User: What surface of the target does this nanobody cover? These are the starting sequences.

Target: MIYTTIDTFYLTDQQLTNSPSRKDGIDEATETTLRIYGCDLIQESGILLRLPQAVIATAQVLFHRFYCKKSFAQFNVKKVAASCVWLASKLEENPRKARQVLIIFHRMECKRENLPMEYLDFYSKV

Nanobody: EVQLVESGGGVVQPGGSLRLSCVASRISVRNHIIAWYRQTPGNQRDWLATILSSGSISYADSVKGRFTVSRDNAKNTVYLQMNSLRPEDTALYYCRDYTDDYWGQGTLVTVSS

The two are predicted to dock like this:
């Protein structure tokens, strides 16, 4: 099991207190929980896509860097996580098509909510 | 389709109390990160409180001690208990599901003397 250390997640004290999410009023505990949730989505989707752990780790780094510059109040955690998985796969020369990534995220949502695949109608709009 | 429906808003005197409800459909609130926001005309929505899937709750400093969030998983509902209300609490109150990026339509709270 590849361990992604918190060191790739390190921010200066100034970055932590001045993050875009904190400026939008989202507190530290909420931001931390959303970061963990997004990383869990990336891990689960990466395993389902059969991506190497190095690609998964890259996606998680991209995810954390994105939210150093953007707010969780304005950018949905699931959409950003999916984008990071797709981009990391391309950057690490282990590409998955955007449709493959979206299908996997849709399946994960259906499983978590115990809903039929067609209920979300996700593929008809993408 | 995921829906969040707020209710319980109304007119109340300063010092009064109201309890708002956020009822969810097509998701289980126990597995989601749900927040309360409010908005006055011409301003962005202000974060008030978040309840995590774990049940842990965080509050904005402006409402800490006066507002309390709770969750009833059986009713699929998140509550906002508002006490010691002030005229500056007058706003349109929303619940938000961070997990799926959905907002309710809002419920109006007016605090007037």
């Amino acid at each position: 099991m590849i361990y992604t250390t918190i060191d790739t997640f390190y921010l200066t004290d100034q970055q932590l207190t001045n993050s875009p999410s904190r400026k939008d009023g989202i507190d530290e505990a909420t931001e931390t929980t959303l970061r963990i949730y997004g990383c869990d989505l990336i891990q689960e989707s990466g395993i389902l896509l059969r991506l190497p752990q190095a690609v998964i780790a890259t996606a998680q780094v991209l995810f954390h860097r994105f939210y150093c510059k953007k707010s969780f109040a304005q950018f949905n955690v699931k959409k950003v996580a999916a984008s990071c998985v797709w981009l990391a796969s391309k950057l690490e020369e282990n590409p998955r098509k955007a449709r493959q990534v979206l299908i996997i995220f849709h399946r994960m949502e259906c499983k978590r909510e115990n809903l039929p695949m067609e209920y979300l109608d996700f593929y008809s709009k993408v | 389709e995921v829906q969040l429906v707020e209710s319980g808003g109304g007119v109340v005197q300063p010092g009064g109390s109201l309890r708002l409800s956020c009822v969810a459909s097509r998701i289980s609130v126990r597995n989601h990160i749900i927040a309360w926001y409010r908005q006055t005309p011409g301003n962005q929505r202000d974060w008030l409180a978040t309840i995590l899937s774990s049940g842990s709750i965080s509050y904005a400093d402006s409402v800490k001690g006066r507002f309390t969030v709770s969750r009833d998983n059986a009713k699929n509902t998140v509550y906002l208990q508002m006490n010691s209300l002030r005229p500056e609490d007058t706003a349109l109150y929303y619940c938000r599901d961070y997990t799926d990026d959905y907002w309710g339509q809002g419920t109006l709270v007016t605090v007037s003397s």

Reply: It covers a patch of helices and adjoining loops on a B-like cyclin from Pentapetalae, with a mix of nonpolar, polar and charged side chains. Every structure and every effect on binding described here is predicted by computation, not measured. The starting design, for which the model finds no reliable placement, serves as the running best until a variant outranks it.

User: What does S28Q in CDR1 do?

Reply: The variant ranks better and becomes the running best. Binder Gln28 hydrogen bonds through its backbone to target Glu113, and through its side chain to that residue's backbone. The longer amide may help anchor the loop, though there are no dependable Ser28 contacts to compare.

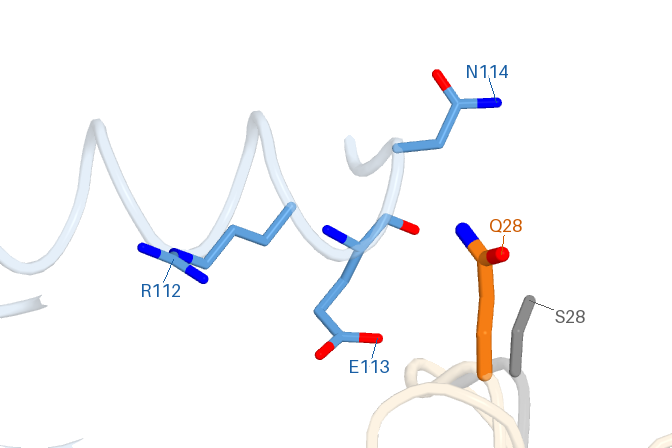
S28Q near target Arg112, Glu113 and Asn114, with the old side chain gray, the new one orange and target residues blue. In every panel, a dashed line is a polar contact in that particular model; the discussion ignores those that don't recur across predictions.

User: What about N31R/I33S/D100Y, across CDR1 and CDR3?

Reply: It ranks far lower and is dropped. In the running best, binder Asn31 hydrogen bonds to the backbone of target Arg112, binder Ile33 rests against target Thr33 and Leu34, and binder Asp100 forms a salt bridge with target Lys78. The variant cannot be placed reliably, and no single substitution can be blamed.

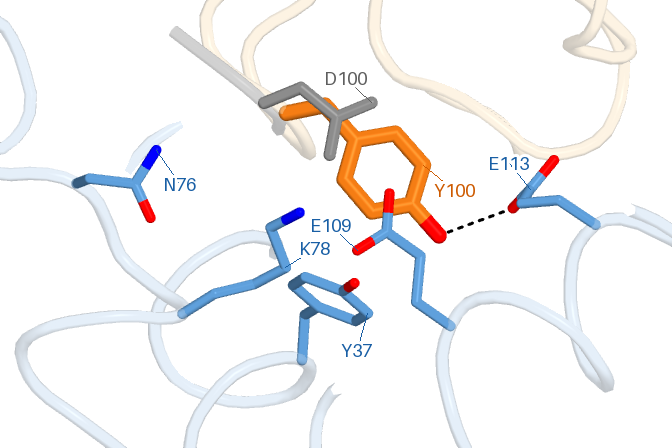
D100Y with target Tyr37, Asn76, Lys78, Glu109 and Glu113.

User: And I33L/D100F?

Reply: By the model, this variant is much less likely to bind, so the running best stands. Its position on the target is uncertain. Phenylalanine cannot make the salt bridge of binder Asp100, and leucine branches differently from Ile33, so charge, shape or both could be responsible.

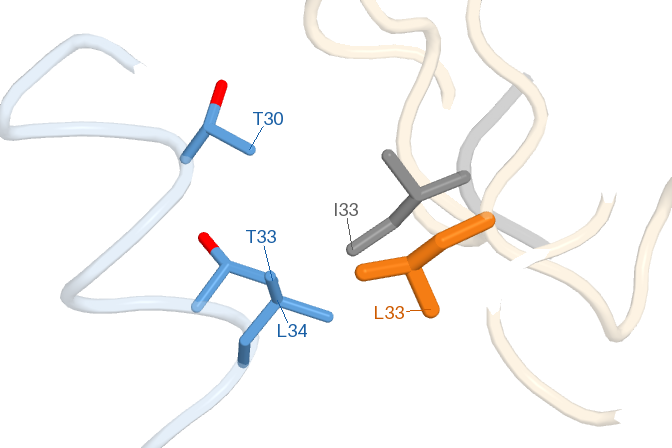
I33L beside target Thr30, Thr33 and Leu34.

User: How does T99I in CDR3 fare?

Reply: It ranks far higher and is carried forward. Like the threonine, binder Ile99 lies against target Tyr37 and makes a backbone hydrogen bond to target Asn76, but it also reaches target Lys78. Next door, binder Tyr98 gains contact with target Leu34. A larger, nonpolar side chain probably suits the aromatic ring and the hydrocarbon stretch of the lysine.

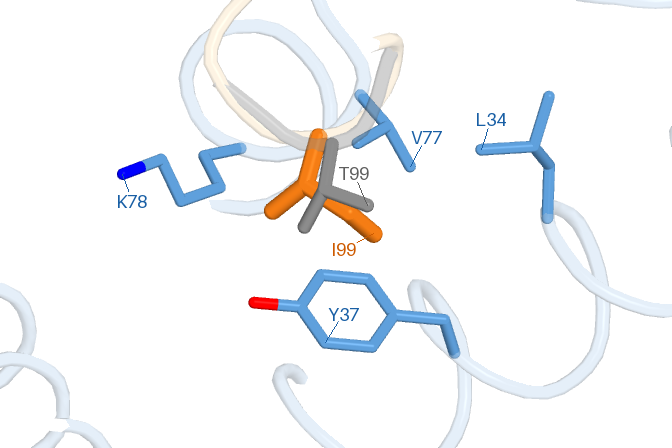
T99I among target Leu34, Tyr37, Val77 and Lys78.

User: What happens with L52F/S53N in CDR2?

Reply: The modelled interaction gets stronger, and both substitutions stay. Binder Phe52 keeps the leucine's contacts with target Ala29 and Thr30 and extends to Thr33, while binder Asn53 only grazes target Thr33 and Tyr37. Binder Asp101 gains a hydrogen bond to target Asn76, as binder Ser58 and Arg96 lose theirs to target Asp27 and the Ala73 backbone. The ring's wider coverage may help, but this pair does not isolate it.

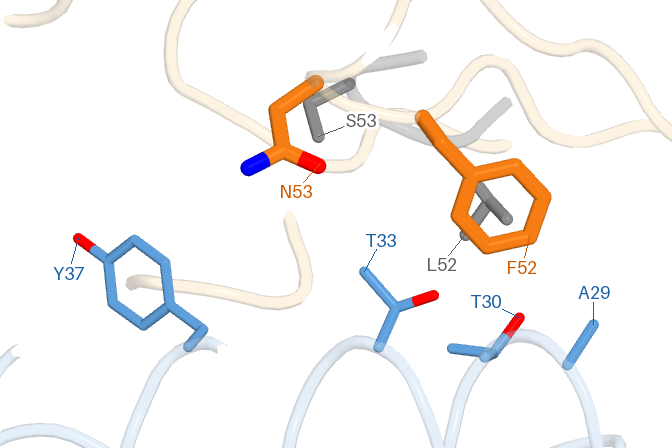
L52F/S53N with target Ala29, Thr30, Thr33 and Tyr37.

User: What does F52K do?

Reply: It ranks worse, so Phe52 remains. Binder Lys52 touches target Ala29 and Thr33 but leaves Thr30, which binder Thr50 now contacts. The hydrogen bonds from binder Ser58 and Arg96 return without rescuing the variant. A flexible, charged chain seems to cover this helix less well than a ring.

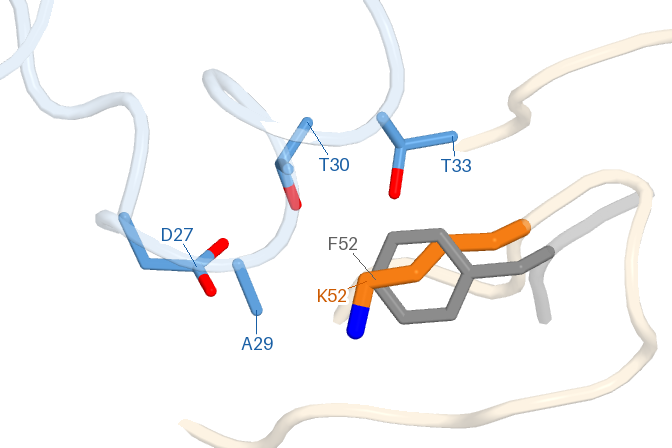
F52K near target Asp27, Ala29, Thr30 and Thr33.

User: How about R26I/S56G/Y98F, one in each CDR?

Reply: This variant ranks higher and is the new running best. Binder Phe98 lies against target Ile26, Thr30 and Leu34, as the tyrosine did. Binder position 26 trades packing against target Tyr119 for a glancing contact with Leu115, and position 56 has no lasting contact either way. New hydrogen bonds join binder Tyr37 to the backbone of target Gly25, and binder Thr50 to target Thr30. Shedding a hydroxyl may suit the largely nonpolar patch, but the credit cannot be divided.

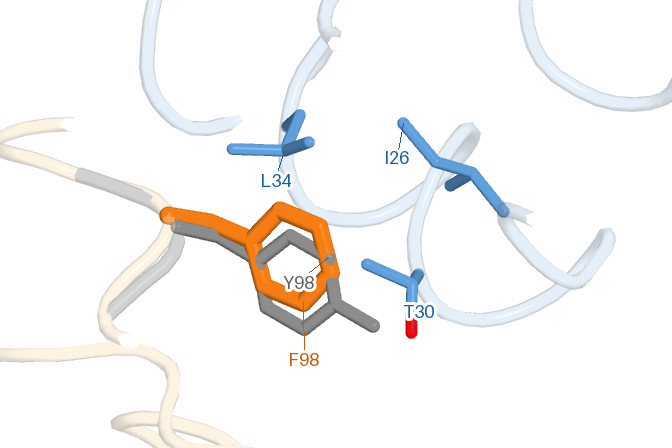
Y98F beside target Ile26, Thr30 and Leu34.

User: What comes of D100M/D101L in CDR3?

Reply: The modelled interaction gets weaker, and neither is kept. Binder Met100 only brushes target Asn76 and Lys78, with the salt bridge gone. Binder Leu101 lies against target Ala73, Phe75 and Asn76, but the hydrogen bonds to Asn76 from binder positions 99 and 101 disappear. Added packing, including binder His32 against target Glu113, apparently fails to repay the polar losses.

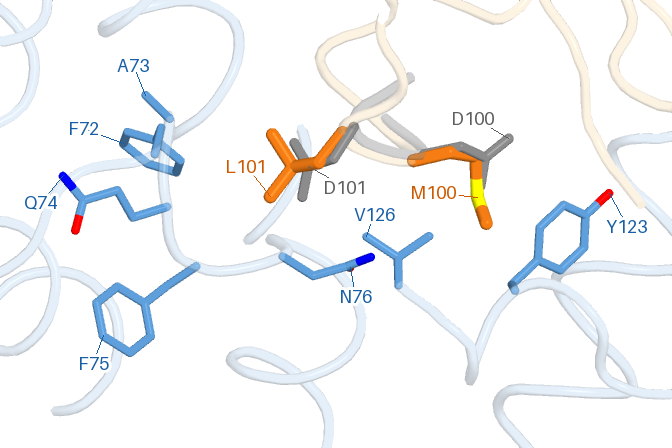
D100M/D101L with target Phe72, Ala73, Gln74, Phe75 and Asn76.

User: And H32Y in CDR1?

Reply: It ranks far worse, leaving the running best unchanged. Binder His32 hydrogen bonds to target Glu113, whereas Tyr32 merely rests against it, and binder Ile27 loses its contact with that glutamate. Binder Gln28 and Asn31 gain hydrogen bonds to the target's Arg112 backbone and Glu113, respectively. The smaller histidine may fit better, though these mixed changes do not explain so large a drop.

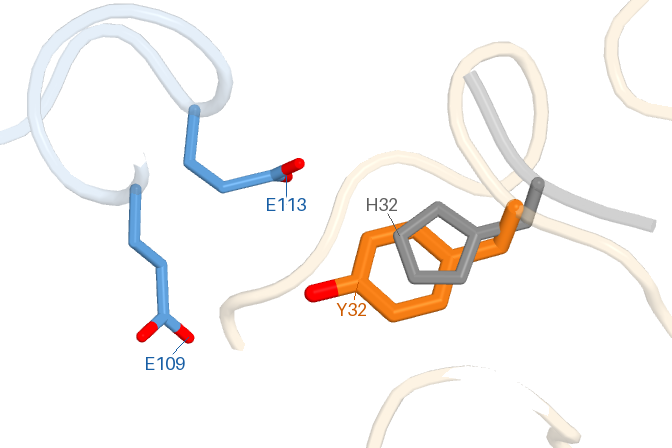
H32Y near target Glu109 and Glu113.

User: Where does F98T/D100Y land?

Reply: Far lower in rank, so it is set aside. The model cannot settle on a bound arrangement. Threonine lacks the ring that binder Phe98 lays against target Ile26, Thr30 and Leu34, and tyrosine lacks the charge that pairs with target Lys78. Either loss could matter.

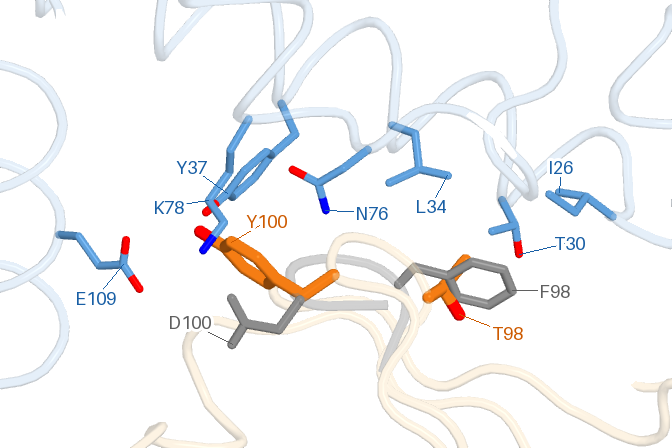
F98T/D100Y laid onto the earlier design's pose, with target Ile26, Thr30, Leu34, Lys78 and Glu109.

User: What about Q28N/F52L/I99L?

Reply: The model makes it much less likely to bind, and it is not kept. Binder Asn28 exchanges packing against target Glu113 for an added hydrogen bond, and binder Leu52 misses target Ala29. Binder Leu99 retains target Tyr37 and Asn76 but replaces packing against Lys78 with a backbone hydrogen bond. Binder Ser58 and Arg96 also regain their bonds. Close fit may matter more here than extra hydrogen bonds, though the effects are entangled.

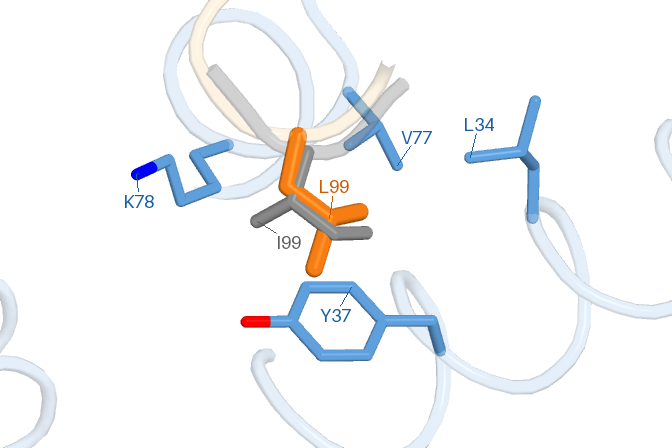
I99L among target Leu34, Tyr37, Val77 and Lys78.

User: What does D101F do?

Reply: The variant ranks far lower, so Asp101 stays. Binder Phe101 lies against target Ala73, Gln74 and Asn76, and binder His32 gains packing against target Glu113. However, target Asn76 loses its hydrogen bonds to the binder's aspartate and Ile99 backbone. The Leu101 variant shares those losses, suggesting that a small polar residue helps seat CDR3 on this loop.

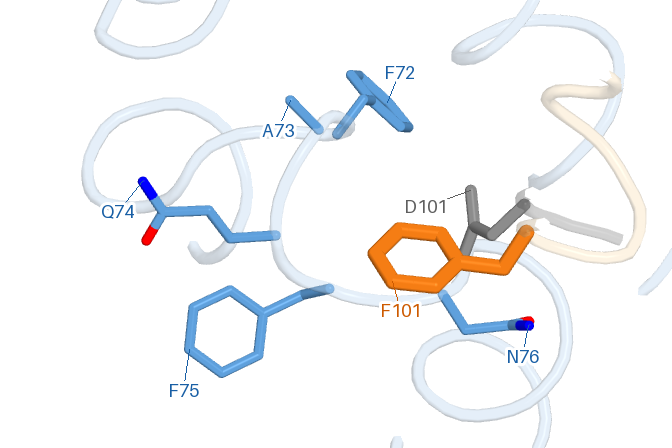
D101F with target Phe72, Ala73, Gln74, Phe75 and Asn76.

User: How does Q28S/V29I/D100Y compare?

Reply: Its modelled interaction is much weaker, and the running best holds. Binder Ser28 keeps only its backbone hydrogen bond to target Glu113, while binder position 29 has no persistent contact before or after. Binder Tyr100 touches and hydrogen bonds to target Glu109 but gives up the Lys78 salt bridge. Binder Tyr37 also loses its bond to target Gly25. The shorter reach at 28 and the missing charge at 100 are both plausible causes.

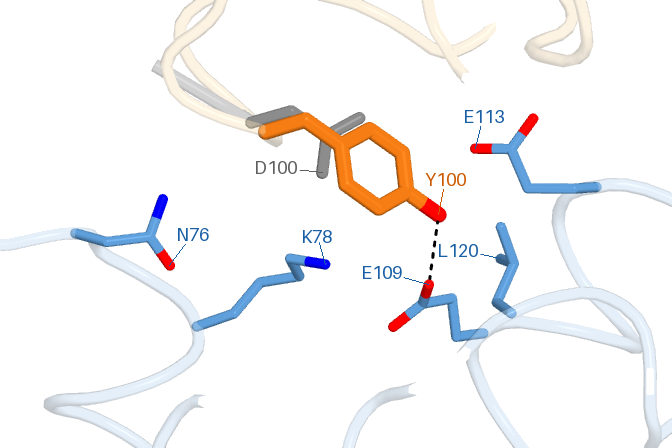
D100Y near target Asn76, Lys78, Glu109, Glu113 and Leu120.

User: And F52L alone?

Reply: It ranks worse, and Phe52 is retained. Binder Leu52 contacts target Thr30 and Thr33 but not Ala29. Hydrogen bonds from binder Tyr37, Thr50 and Asp101 vanish, while those from Ser58 and Arg96 return. As with lysine, the side chain spans less of the helix, which suggests that the ring itself is useful.

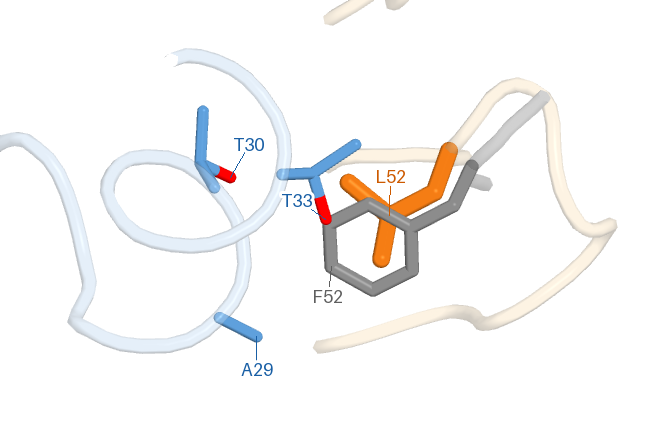
F52L beside target Ala29, Thr30 and Thr33.

User: What is the effect of S58D in CDR2?

Reply: The variant is less likely to bind, by the model, and is dropped. Binder Ser58 only skims target Asp27 and Ala29, whereas Asp58 puts a negative charge near that target aspartate. Repulsion is a likely cause, and the hydrogen bonds from binder Tyr37 and Thr50 are lost too.

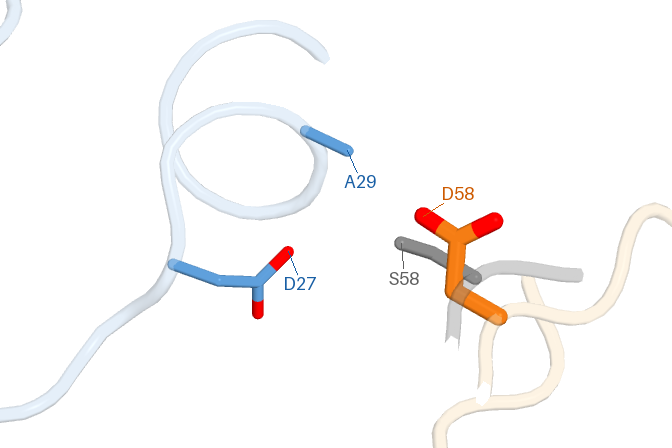
S58D near target Asp27 and Ala29.

User: What about I33A in CDR1?

Reply: It ranks far worse, so Ile33 stays. The isoleucine sits against target Thr33 and Leu34, while alanine makes no lasting contact, and binder Tyr37 loses its bond to target Gly25. This lone substitution suggests that nonpolar bulk at binder position 33 supports the interface.

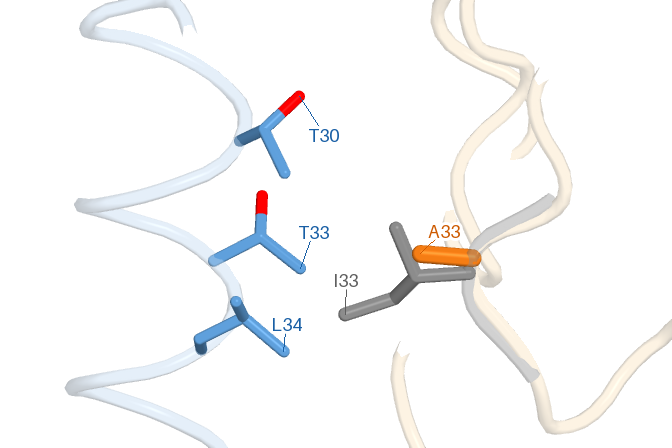
I33A with target Thr30, Thr33 and Leu34.

User: How does Q28D/I33Y/F98E fare?

Reply: It ranks far lower and is not carried forward. With no trustworthy placement, its contacts are unknown. Binder Asp28 might repel target Glu113, Tyr33 might crowd the isoleucine's site, and Glu98 would bring charge to the patch around target Ile26 and Leu34. None of these effects is isolated.

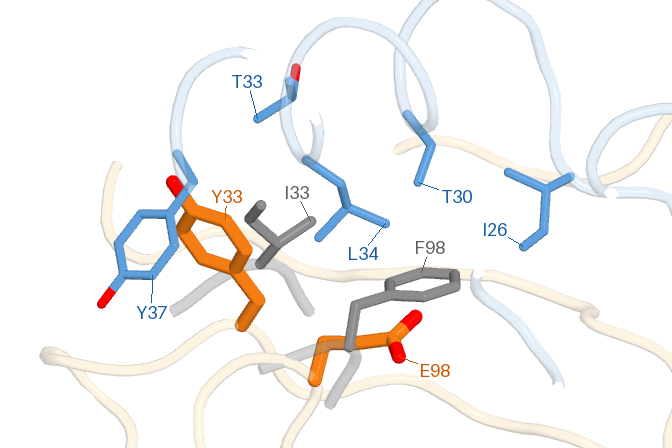
I33Y/F98E with target Ile26, Thr30, Thr33, Leu34 and Tyr37.

User: Which design is best overall?

Reply: The one carrying R26I/S28Q/L52F/S53N/S56G/Y98F/T99I. It ranks far better than the start, and its interface is predicted with confidence.

Its sequence: EVQLVESGGGVVQPGGSLRLSCVASIIQVRNHIIAWYRQTPGNQRDWLATIFNSGGISYADSVKGRFTVSRDNAKNTVYLQMNSLRPEDTALYYCRDFIDDYWGQGTLVTVSS

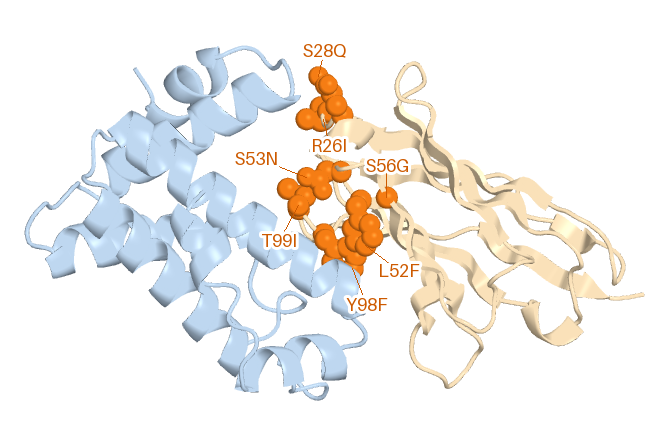
The whole final complex, with the target pale blue, the binder pale orange and side chains that differ from the start as orange spheres.

User: What does this target want from a binder?

Reply: The predictions favor a nonpolar core on the target's helical face from Ala29 to Tyr37, supplied by binder Ile33, Phe52, Phe98 and Ile99. Single substitutions support isoleucine at 33 and 99 and the ring at 52, while the case for Phe98 rests on combined changes.

Around that core, they favor matched polar groups: binder Gln28 and His32 at target Glu113, binder Asp101 at target Asn76, and binder Asp100 at target Lys78, although Asp100 is never changed alone. Binder Asn31, Tyr37 and Thr50 add hydrogen bonds, and Ile27 and Trp47 add packing.

They disfavor shrinking binder Ile33, replacing Phe52 with leucine or lysine, putting tyrosine at 32, placing an acid at 58 beside target Asp27, and exchanging the aspartates at 100 and 101 for bulky, uncharged side chains.